# Mutations in a nanobody against a phosphopantetheine-binding protein

The target is a phosphopantetheine-binding protein from Eubacteriales Family XIII. Incertae Sedis.

Target sequence: MDKYEQIARTVLEDACETDEIFEDYDMDLLDTGYLDSFALLEIIVSVEEAMGIKVKPTDINKEDIRTVNNFIRFLKKEGGGIADKLYL

Starting nanobody, numbered sequentially along the chain: EVQLAESGGGLVEPGGSLRLSCAASGRFDLILIMGWGRQAPGKQRELVATIDVFDAINYVDSVKGRFTISRDNAKNTVYLQMNSLKPEDTAVYYCNAIWVDDDRRPGDSWGQGTQVTVSS

Predicted starting complex, target first:
Amino acid sequence: MDKYEQIARTVLEDACETDEIFEDYDMDLLDTGYLDSFALLEIIVSVEEAMGIKVKPTDINKEDIRTVNNFIRFLKKEGGGIADKLYL
Amino acid sequence: EVQLAESGGGLVEPGGSLRLSCAASGRFDLILIMGWGRQAPGKQRELVATIDVFDAINYVDSVKGRFTISRDNAKNTVYLQMNSLKPEDTAVYYCNAIWVDDDRRPGDSWGQGTQVTVSS
């Protein structure tokens, strides 16, 4: 499992409080109610902790968090391959 | 910082209406959720309506269908339209903002509050 997928699963499982969302990586997490407004706060904090990148509310759009797959793409975009090159 | 200024409270008859306003200033670009809480005498403060950056809206059950939250992004202002007011809506109403700072620390801000009194 690639590093961005591992981070995405950890962040989203905590924010949605379930692992049911991983049954379909294209499931709509917003329309189903798995992600609510307070989950946005958790996501921003958890992404910063996991990747060391600052994500402002203005840096996230609704589509970035709509599905597990979209969120993985978002993390790869914001990381820009940097996570593979970070000095940990 | 995030500063909040509420207005619009007052005394109203049962069945009446009021519109509360809350203007955000300072670092309002950090805000994830704005909303309204209220605190009645002898009770804990409760959130009654919220709106997030994606325009998702939530209400507490006791105000659904009677209260409407809205936002004017040009003025950085959130409104609470309160219709069909009941004596049990009597409380101090507080504007609330939930935000994340530049150091990734979550926080919240509350206004000073505005009194809403629904006469018996």
């Amino acid at each position: 499992m690639d590093k961005y997928e591992q981070i995405a699963r950890t962040v989203l499982e905590d924010a949605c409080e379930t692992d049911e969302i991983f049954e379909d990586y294209d499931m709509d997490l917003l329309d189903t109610g798995y992600l609510d407004s307070f989950a946005l706060l958790e996501i921003i904090v958890s992404v910063e902790e996991a990747m060391g990148i600052k994500v402002k509310p203005t840096d996230i759009n609704k589509e970035d968090i709509r599905t597990v797959n979209n969120f993985i793409r978002f993390l790869k975009k914001e990381g820009g391959g940097i996570a593979d090159k970070l000095y940990l | 910082e995030v500063q909040l200024a509420e207005s619009g409270g007052g005394l109203v008859e049962p069945g009446g209406s009021l519109r509360l306003s809350c203007a955000a200033s300072g670092r309002f670009d950090l805000i994830l959720i704005m909303g309204w809480g209220r605190q009645a005498p002898g009770k804990q403060r409760e959130l009654v309506a919220t709106i997030d950056v994606f325009d998702a809206i939530n209400y507490v059950d006791s105000v659904k269908g009677r209260f409407t939250i809205s936002r004017d992004n040009a003025k950085n202002t959130v409104y609470l339209q309160m219709n069909s007011l009941k004596p049990e809506d009597t409380a101090v109403y507080y504007c609330n903002a939930i935000w994340v700072d530049d150091d990734r620390r979550p926080g919240d801000s509350w206004g000073q509050g505005t009194q809403v009194t629904v006469s018996s």

All structures are computer-generated, and the effects on binding are predicted from them rather than measured.

## Step 1: R104N

Replacing Arg104 in the binder's CDR3 with asparagine is predicted to be helpful. The arginine lies against Glu48 on a target helix and forms a salt bridge with it. The shorter, neutral asparagine keeps the contact without the charge pairing. A salt bridge can cost as much in lost hydration and mobility as it returns, but the contacts alone do not explain the gain. R104N enters the parent sequence, the running best on which each new step is made.

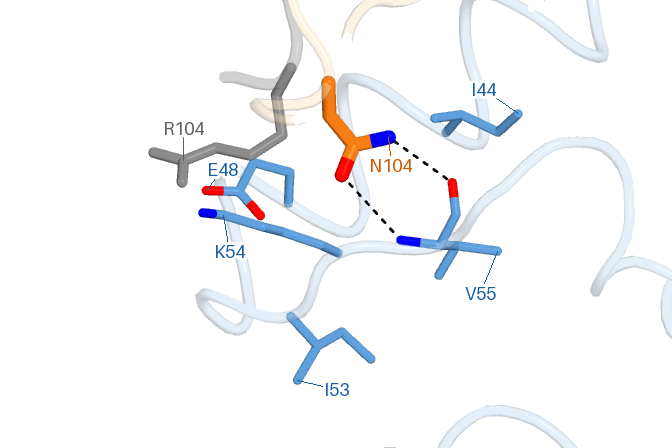
R104N, with the old side chain in gray, the new one in orange, and target residues including Ile44, Glu48 and Lys54 in blue. These views use one predicted model apiece and draw its polar contacts as dashes; the text goes by what most predictions agree on, which may be fewer bonds.

## Step 2: D102S

D102S, also in CDR3, is expected to reduce affinity sharply. Binder Asp102 only grazes target Lys54, yet with serine the nanobody cannot be placed reliably on the target. The aspartate might support the loop's shape or attract nearby lysines from a distance, since its direct contact seems too slight to explain the loss. Asp102 stays.

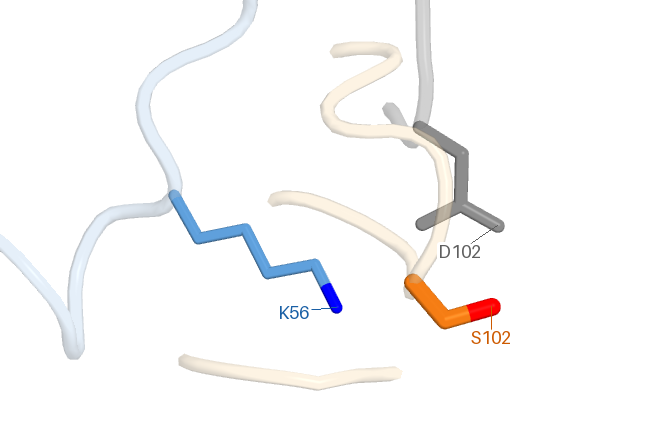
D102S overlaid on the parent's pose, beside target Lys56.

## Step 3: F54D

In CDR2, F54D is predicted to be very harmful. The ring of binder Phe54 rests against target Leu40, Ile60, Asn61, Lys62 and Ile65, whereas the aspartate variant yields no dependable model of the complex. Despite the lysine, much of this patch is nonpolar, and a carboxylate would probably have to shed water there with little compensation. The mutation is dropped.

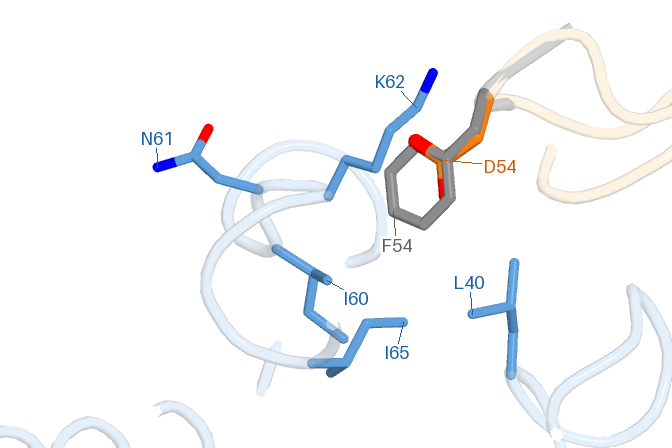
F54D overlaid on the parent's pose, among target Leu40, Ile60, Asn61, Lys62 and Ile65.

## Step 4: F54L

At the same position, F54L is expected to enhance affinity. Leucine retains the contacts with target Leu40, Ile60 and Lys62, gives up Asn61 and Ile65, and hydrogen-bonds to Lys62 through its backbone. Elsewhere, binder Leu32 gains contact with target Leu40, and binder Val53 with target Pro57. A smaller side chain that is still hydrophobic may let the neighboring residues settle closer. F54L joins R104N in the parent sequence.

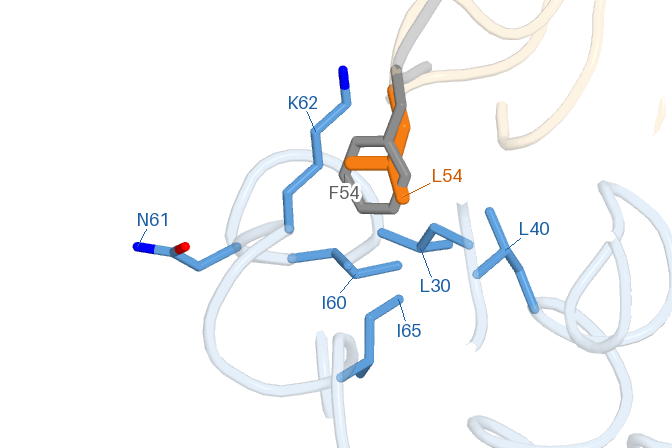
F54L with target residues including Leu40, Ile60, Lys62 and Ile65.

## Step 5: V100A

The CDR3 mutation V100A is predicted to be strongly harmful. Binder Val100 sits against target Ile44 and Pro57, while alanine merely brushes target Leu41. Binder Leu32 also parts from target Leu40. Binder Asn104 gains a hydrogen bond to target Glu48 but loses its contact with target Lys54 and its hydrogen bond to the backbone of target Val55. In this setting, removing the valine's methyl groups appears to uncover hydrophobic surface and loosen the loop. The parent sequence keeps Val100.

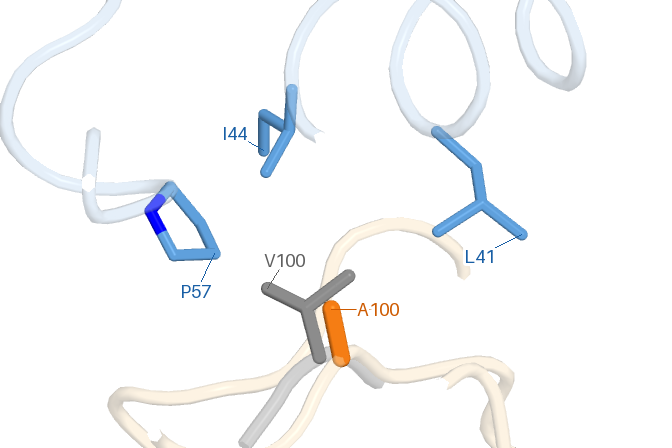
V100A with target Leu41, Ile44 and Pro57.

## Step 6: D29Y

In CDR1, D29Y is expected to reduce affinity. Binder Asp29 scarcely reaches target Pro57 and Thr58. Tyrosine spreads over target Leu41, Ile44 and Pro57 and hydrogen-bonds to the backbone of Val55.

The nanobody also shifts. Its Leu30, Leu32 and Val53 pick up target Pro57, Phe38 and Ser37, respectively, but Leu32 leaves target Leu40, Leu41 and Ile44. That lost packing may outweigh what the ring adds, and the variant is set aside.

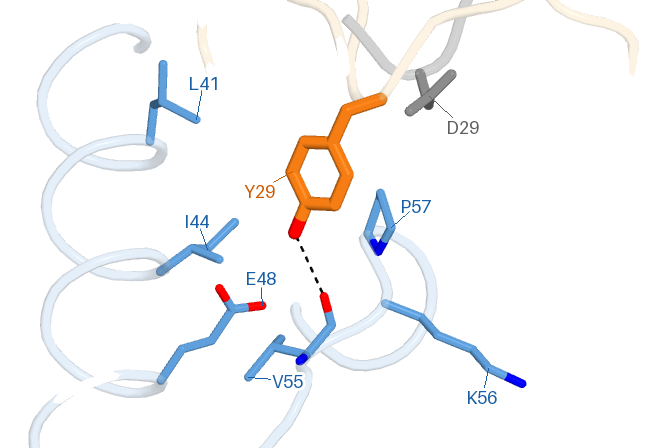
D29Y near target Leu41, Ile44, Val55 and Pro57, with the old binder superimposed on the new pose.

## Step 7: D29Y/V100A/N104R

Combining D29Y and V100A with a return to arginine at position 104 is predicted to be helpful. The pose shifts, and binder Tyr29 covers target Ile44 and Pro57 and hydrogen-bonds to the Val55 backbone. Binder Ala100 now rests on target Leu41. Where binder Asn104 touched target Ile44, Glu48 and Lys54 and bonded to the Val55 backbone, arginine lies along Leu41 and Val45 and forms a salt bridge with Glu48.

Binder Leu32 trades target Leu40 and Ile44 for Phe38. Binder Val53 gains target Ser37 and Leu40, while binder Ile33 loses Ser37.

D29Y and V100A are each predicted to be harmful alone in this same parent sequence, so the effects depend on context. Plausibly, tyrosine needs the surface that Val100 and Asn104 occupied, and in turn covers what they vacate. No single mutation can take the credit. All three are carried forward, making the parent sequence D29Y/F54L/V100A relative to the start.

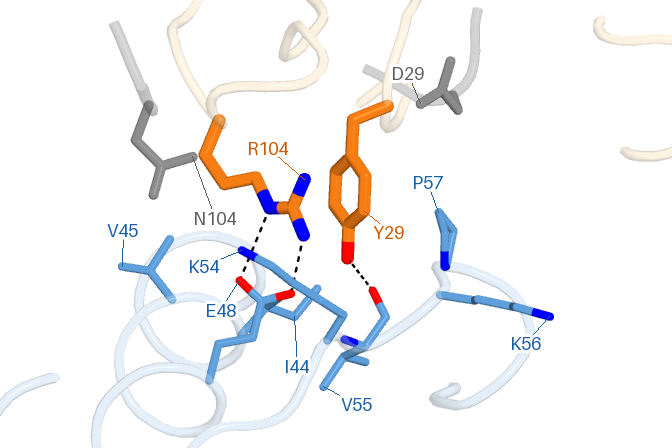
N104R and D29Y near target Ile44, Val45, Glu48, Val55 and Pro57, with the old binder superimposed on the new pose.

## Step 8: Y29V

Y29V in CDR1 is expected to reduce affinity greatly. Valine still touches target Pro57, as binder Leu30 now does too, but the tyrosine's contact with target Ile44 and its hydrogen bond to the Val55 backbone disappear. Hydrophobic character alone seems insufficient here without the ring's reach and the hydroxyl at its tip. Tyr29 is retained.

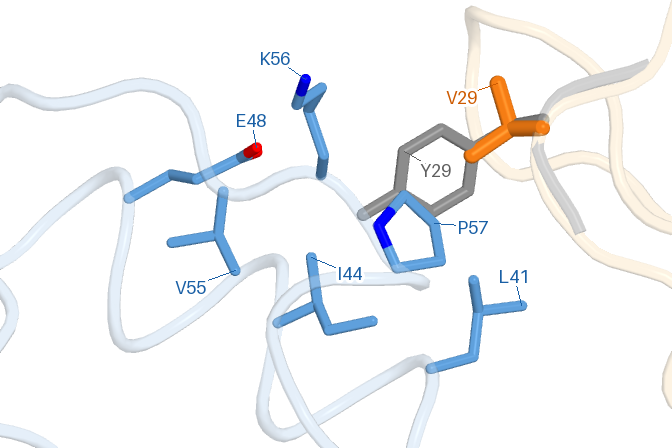
Y29V with target residues including Ile44, Val55 and Pro57.

## Step 9: R104S

Serine in place of CDR3 Arg104 is predicted to be very harmful. The salt bridge to target Glu48 is lost, and packing against target Leu41 and Val45 dwindles to a glancing touch. In this pose arginine appears to do two jobs, with its methylene groups covering nonpolar surface and its charged end reaching the glutamate. The preference for asparagine in step 1 belongs to the earlier pose. Arg104 remains.

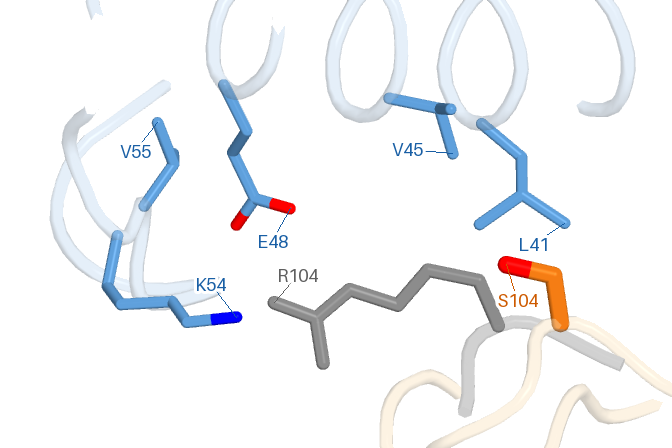
R104S with target residues including Leu41, Val45 and Glu48.

## Step 10: L30M

The CDR1 mutation L30M is expected to enhance affinity. Binder Leu30 only skims target Leu40, Ile44 and Pro57, whereas methionine settles against them. Its longer, unbranched and flexible side chain probably reaches into a hydrophobic patch that leucine cannot quite fill, including the surface that binder Leu32 left in step 7. L30M becomes part of the parent sequence.

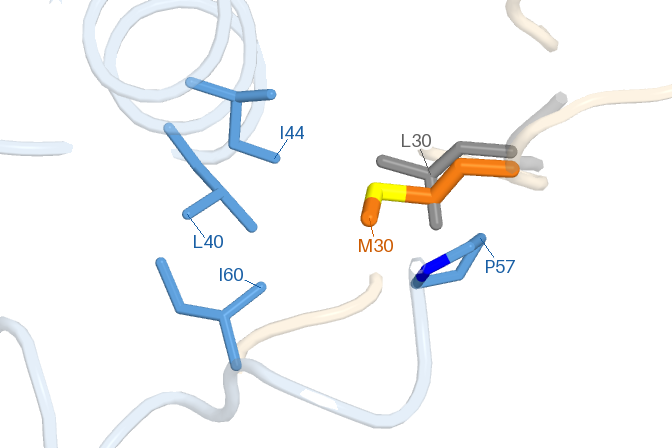
L30M with target Leu40, Ile44, Pro57 and Ile60.

## Step 11: Y29W/L54Q/D55S

Together, Y29W in CDR1 and L54Q/D55S in CDR2 are predicted to be highly harmful. In the parent sequence, Tyr29 lies on target Ile44, Val55 and Pro57. Binder Leu54 contacts target Asp36, Ser37, Lys62 and Ile65, and binder Asp55 forms a salt bridge with that lysine.

The variant has no trustworthy bound arrangement, so its contacts are unknown. Tryptophan adds bulk and lacks the hydroxyl, glutamine makes a hydrophobic position polar, and serine removes a charge. Any of these could contribute, and none is kept.

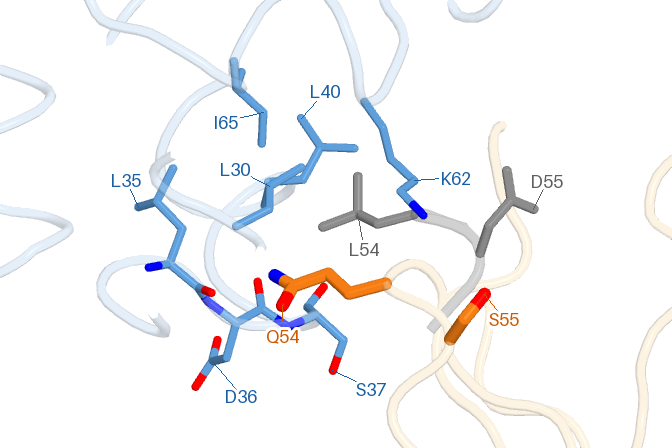
L54Q and D55S with target residues including Asp36, Ser37, Lys62 and Ile65.

## Step 12: R104S

Repeated with binder Met30 present, R104S is expected to reduce affinity, though less severely than in step 9. Serine keeps contact with target Leu41, which binder Tyr29 now also reaches, but loses target Val45 and the salt bridge to Glu48. The packing around Leu41 may cushion the loss without replacing arginine's length and charge. The parent sequence is unchanged.

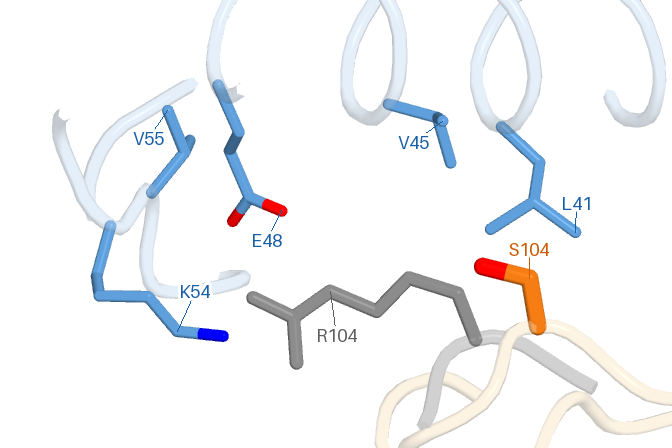
R104S with nearby target residues, among them Leu41, Val45 and Glu48.

## Step 13: Y29P

Proline at CDR1 position 29 is predicted to be severely harmful. Tyrosine packs against target Ile44, Val55 and Pro57 and bonds to the Val55 backbone, while the placement of the proline variant is uncertain. Proline has neither that reach nor a hydrogen-bond donor, and its constrained backbone may also distort the loop carrying binder Met30. Tyr29 stays.

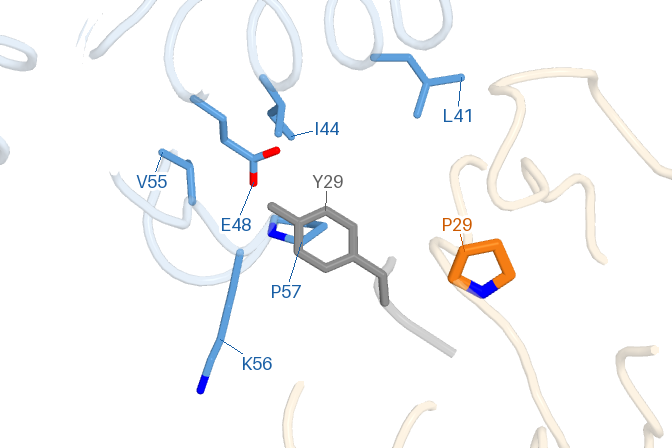
Y29P overlaid on the parent's pose, near target Ile44, Val55 and Pro57.

## Step 14: I33A

Shortening CDR1 Ile33 to alanine is expected to reduce affinity. The isoleucine leans on target Phe38, whereas alanine makes no lasting contact with the target. Binder Leu32 and Ile98 also touch that ring in the parent sequence, but they apparently cannot make up for the missing nonpolar bulk. The mutation is not adopted.

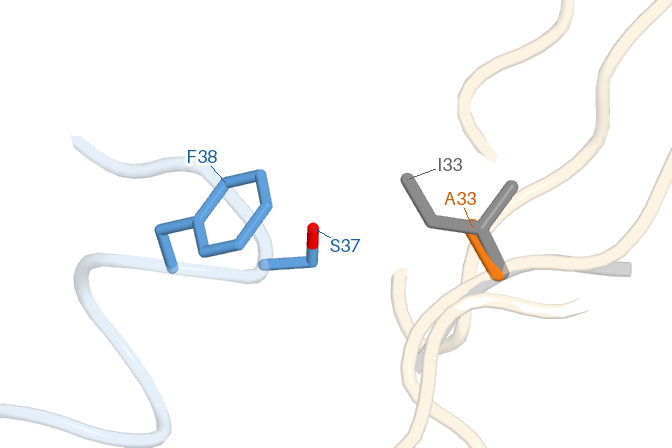
I33A with target Ser37 and Phe38.

## Step 15: Y29F/I33F/R104L

Y29F/I33F/R104L, spanning CDR1 and CDR3, is predicted to be very harmful. Much of the packing survives. Binder Phe29 touches target Ile44, Val55, Lys56 and Pro57, binder Phe33 meets target Phe38, and binder Leu104 covers target Leu41 and Val45.

However, the hydrogen bond to the target's Val55 backbone and the salt bridge to its Glu48 are gone, and binder Met30 loses target Ile44. This suggests that nonpolar contact cannot stand in for the polar links, although the mutations' separate effects are unresolved. All three are discarded.

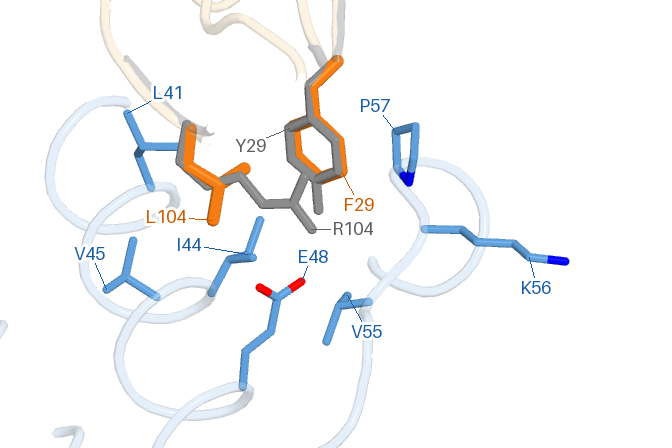
Y29F and R104L with target residues including Leu41, Ile44, Val45, Glu48, Val55 and Pro57.

## Step 16: Y29R/D52I/D55I

Y29R in CDR1, joined by D52I/D55I in CDR2, is expected to reduce affinity steeply. The mutations remove the ring that covers target Ile44, Val55 and Pro57, the aspartate that touches target Ser37, and the aspartate paired with target Lys62. No reliable model of the complex emerges, so the loss cannot be traced to any one of them. The parent sequence stands.

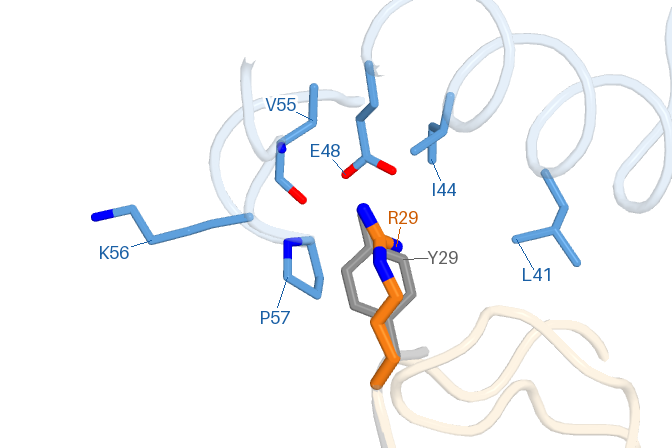
Y29R overlaid on the parent's pose, near target Ile44, Val55, Lys56 and Pro57.

## What this target wants from a binder

The best design comes from step 10 and carries D29Y/L30M/F54L/V100A. Its interface is modelled with confidence, and it is predicted to bind far better than the starting nanobody.

Final sequence: EVQLAESGGGLVEPGGSLRLSCAASGRFYMILIMGWGRQAPGKQRELVATIDVLDAINYVDSVKGRFTISRDNAKNTVYLQMNSLKPEDTAVYYCNAIWADDDRRPGDSWGQGTQVTVSS

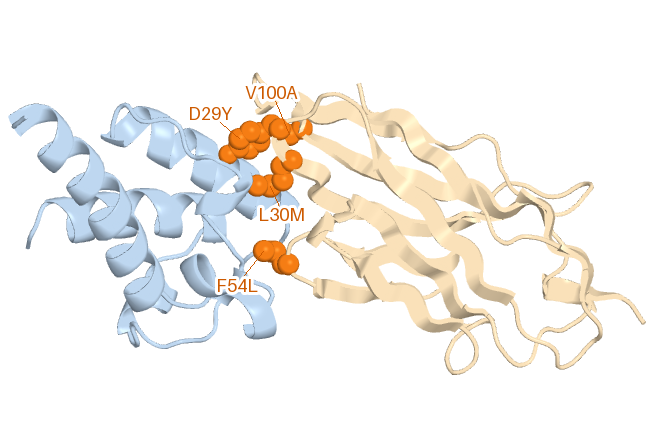
The final complex, with the target in pale blue, the binder in pale orange, and side chains that differ from the start as orange spheres.

The predictions favor close hydrophobic coverage of target Phe38, Leu40, Leu41, Ile44 and Pro57, with polar links at the edges. The binder's CDR1 supplies much of this: tyrosine at 29 for packing and a hydrogen bond to the target backbone, flexible methionine at 30, and nonpolar bulk at 33, which joins Leu32 and CDR3 Ile98 around target Phe38.

In CDR2, the predictions prefer leucine at 54 to phenylalanine and strongly disfavor aspartate. Binder Asp52, Val53 and Asp55 complete that side, the last pairing with target Lys62, though none is tested alone. In CDR3, the final pose favors a long, positive side chain at 104 that crosses target Leu41 and Val45 to reach Glu48. Alanine at 100 is favored only as part of the combination with Tyr29 and Arg104.

In this pose, the predictions argue against shortening binder residues 29, 33 or 104, or trading the polar links for purely hydrophobic contacts. Replacing binder Asp102 also calls for caution, since serine there is predicted to be very harmful in the earlier pose despite the aspartate's minimal contact.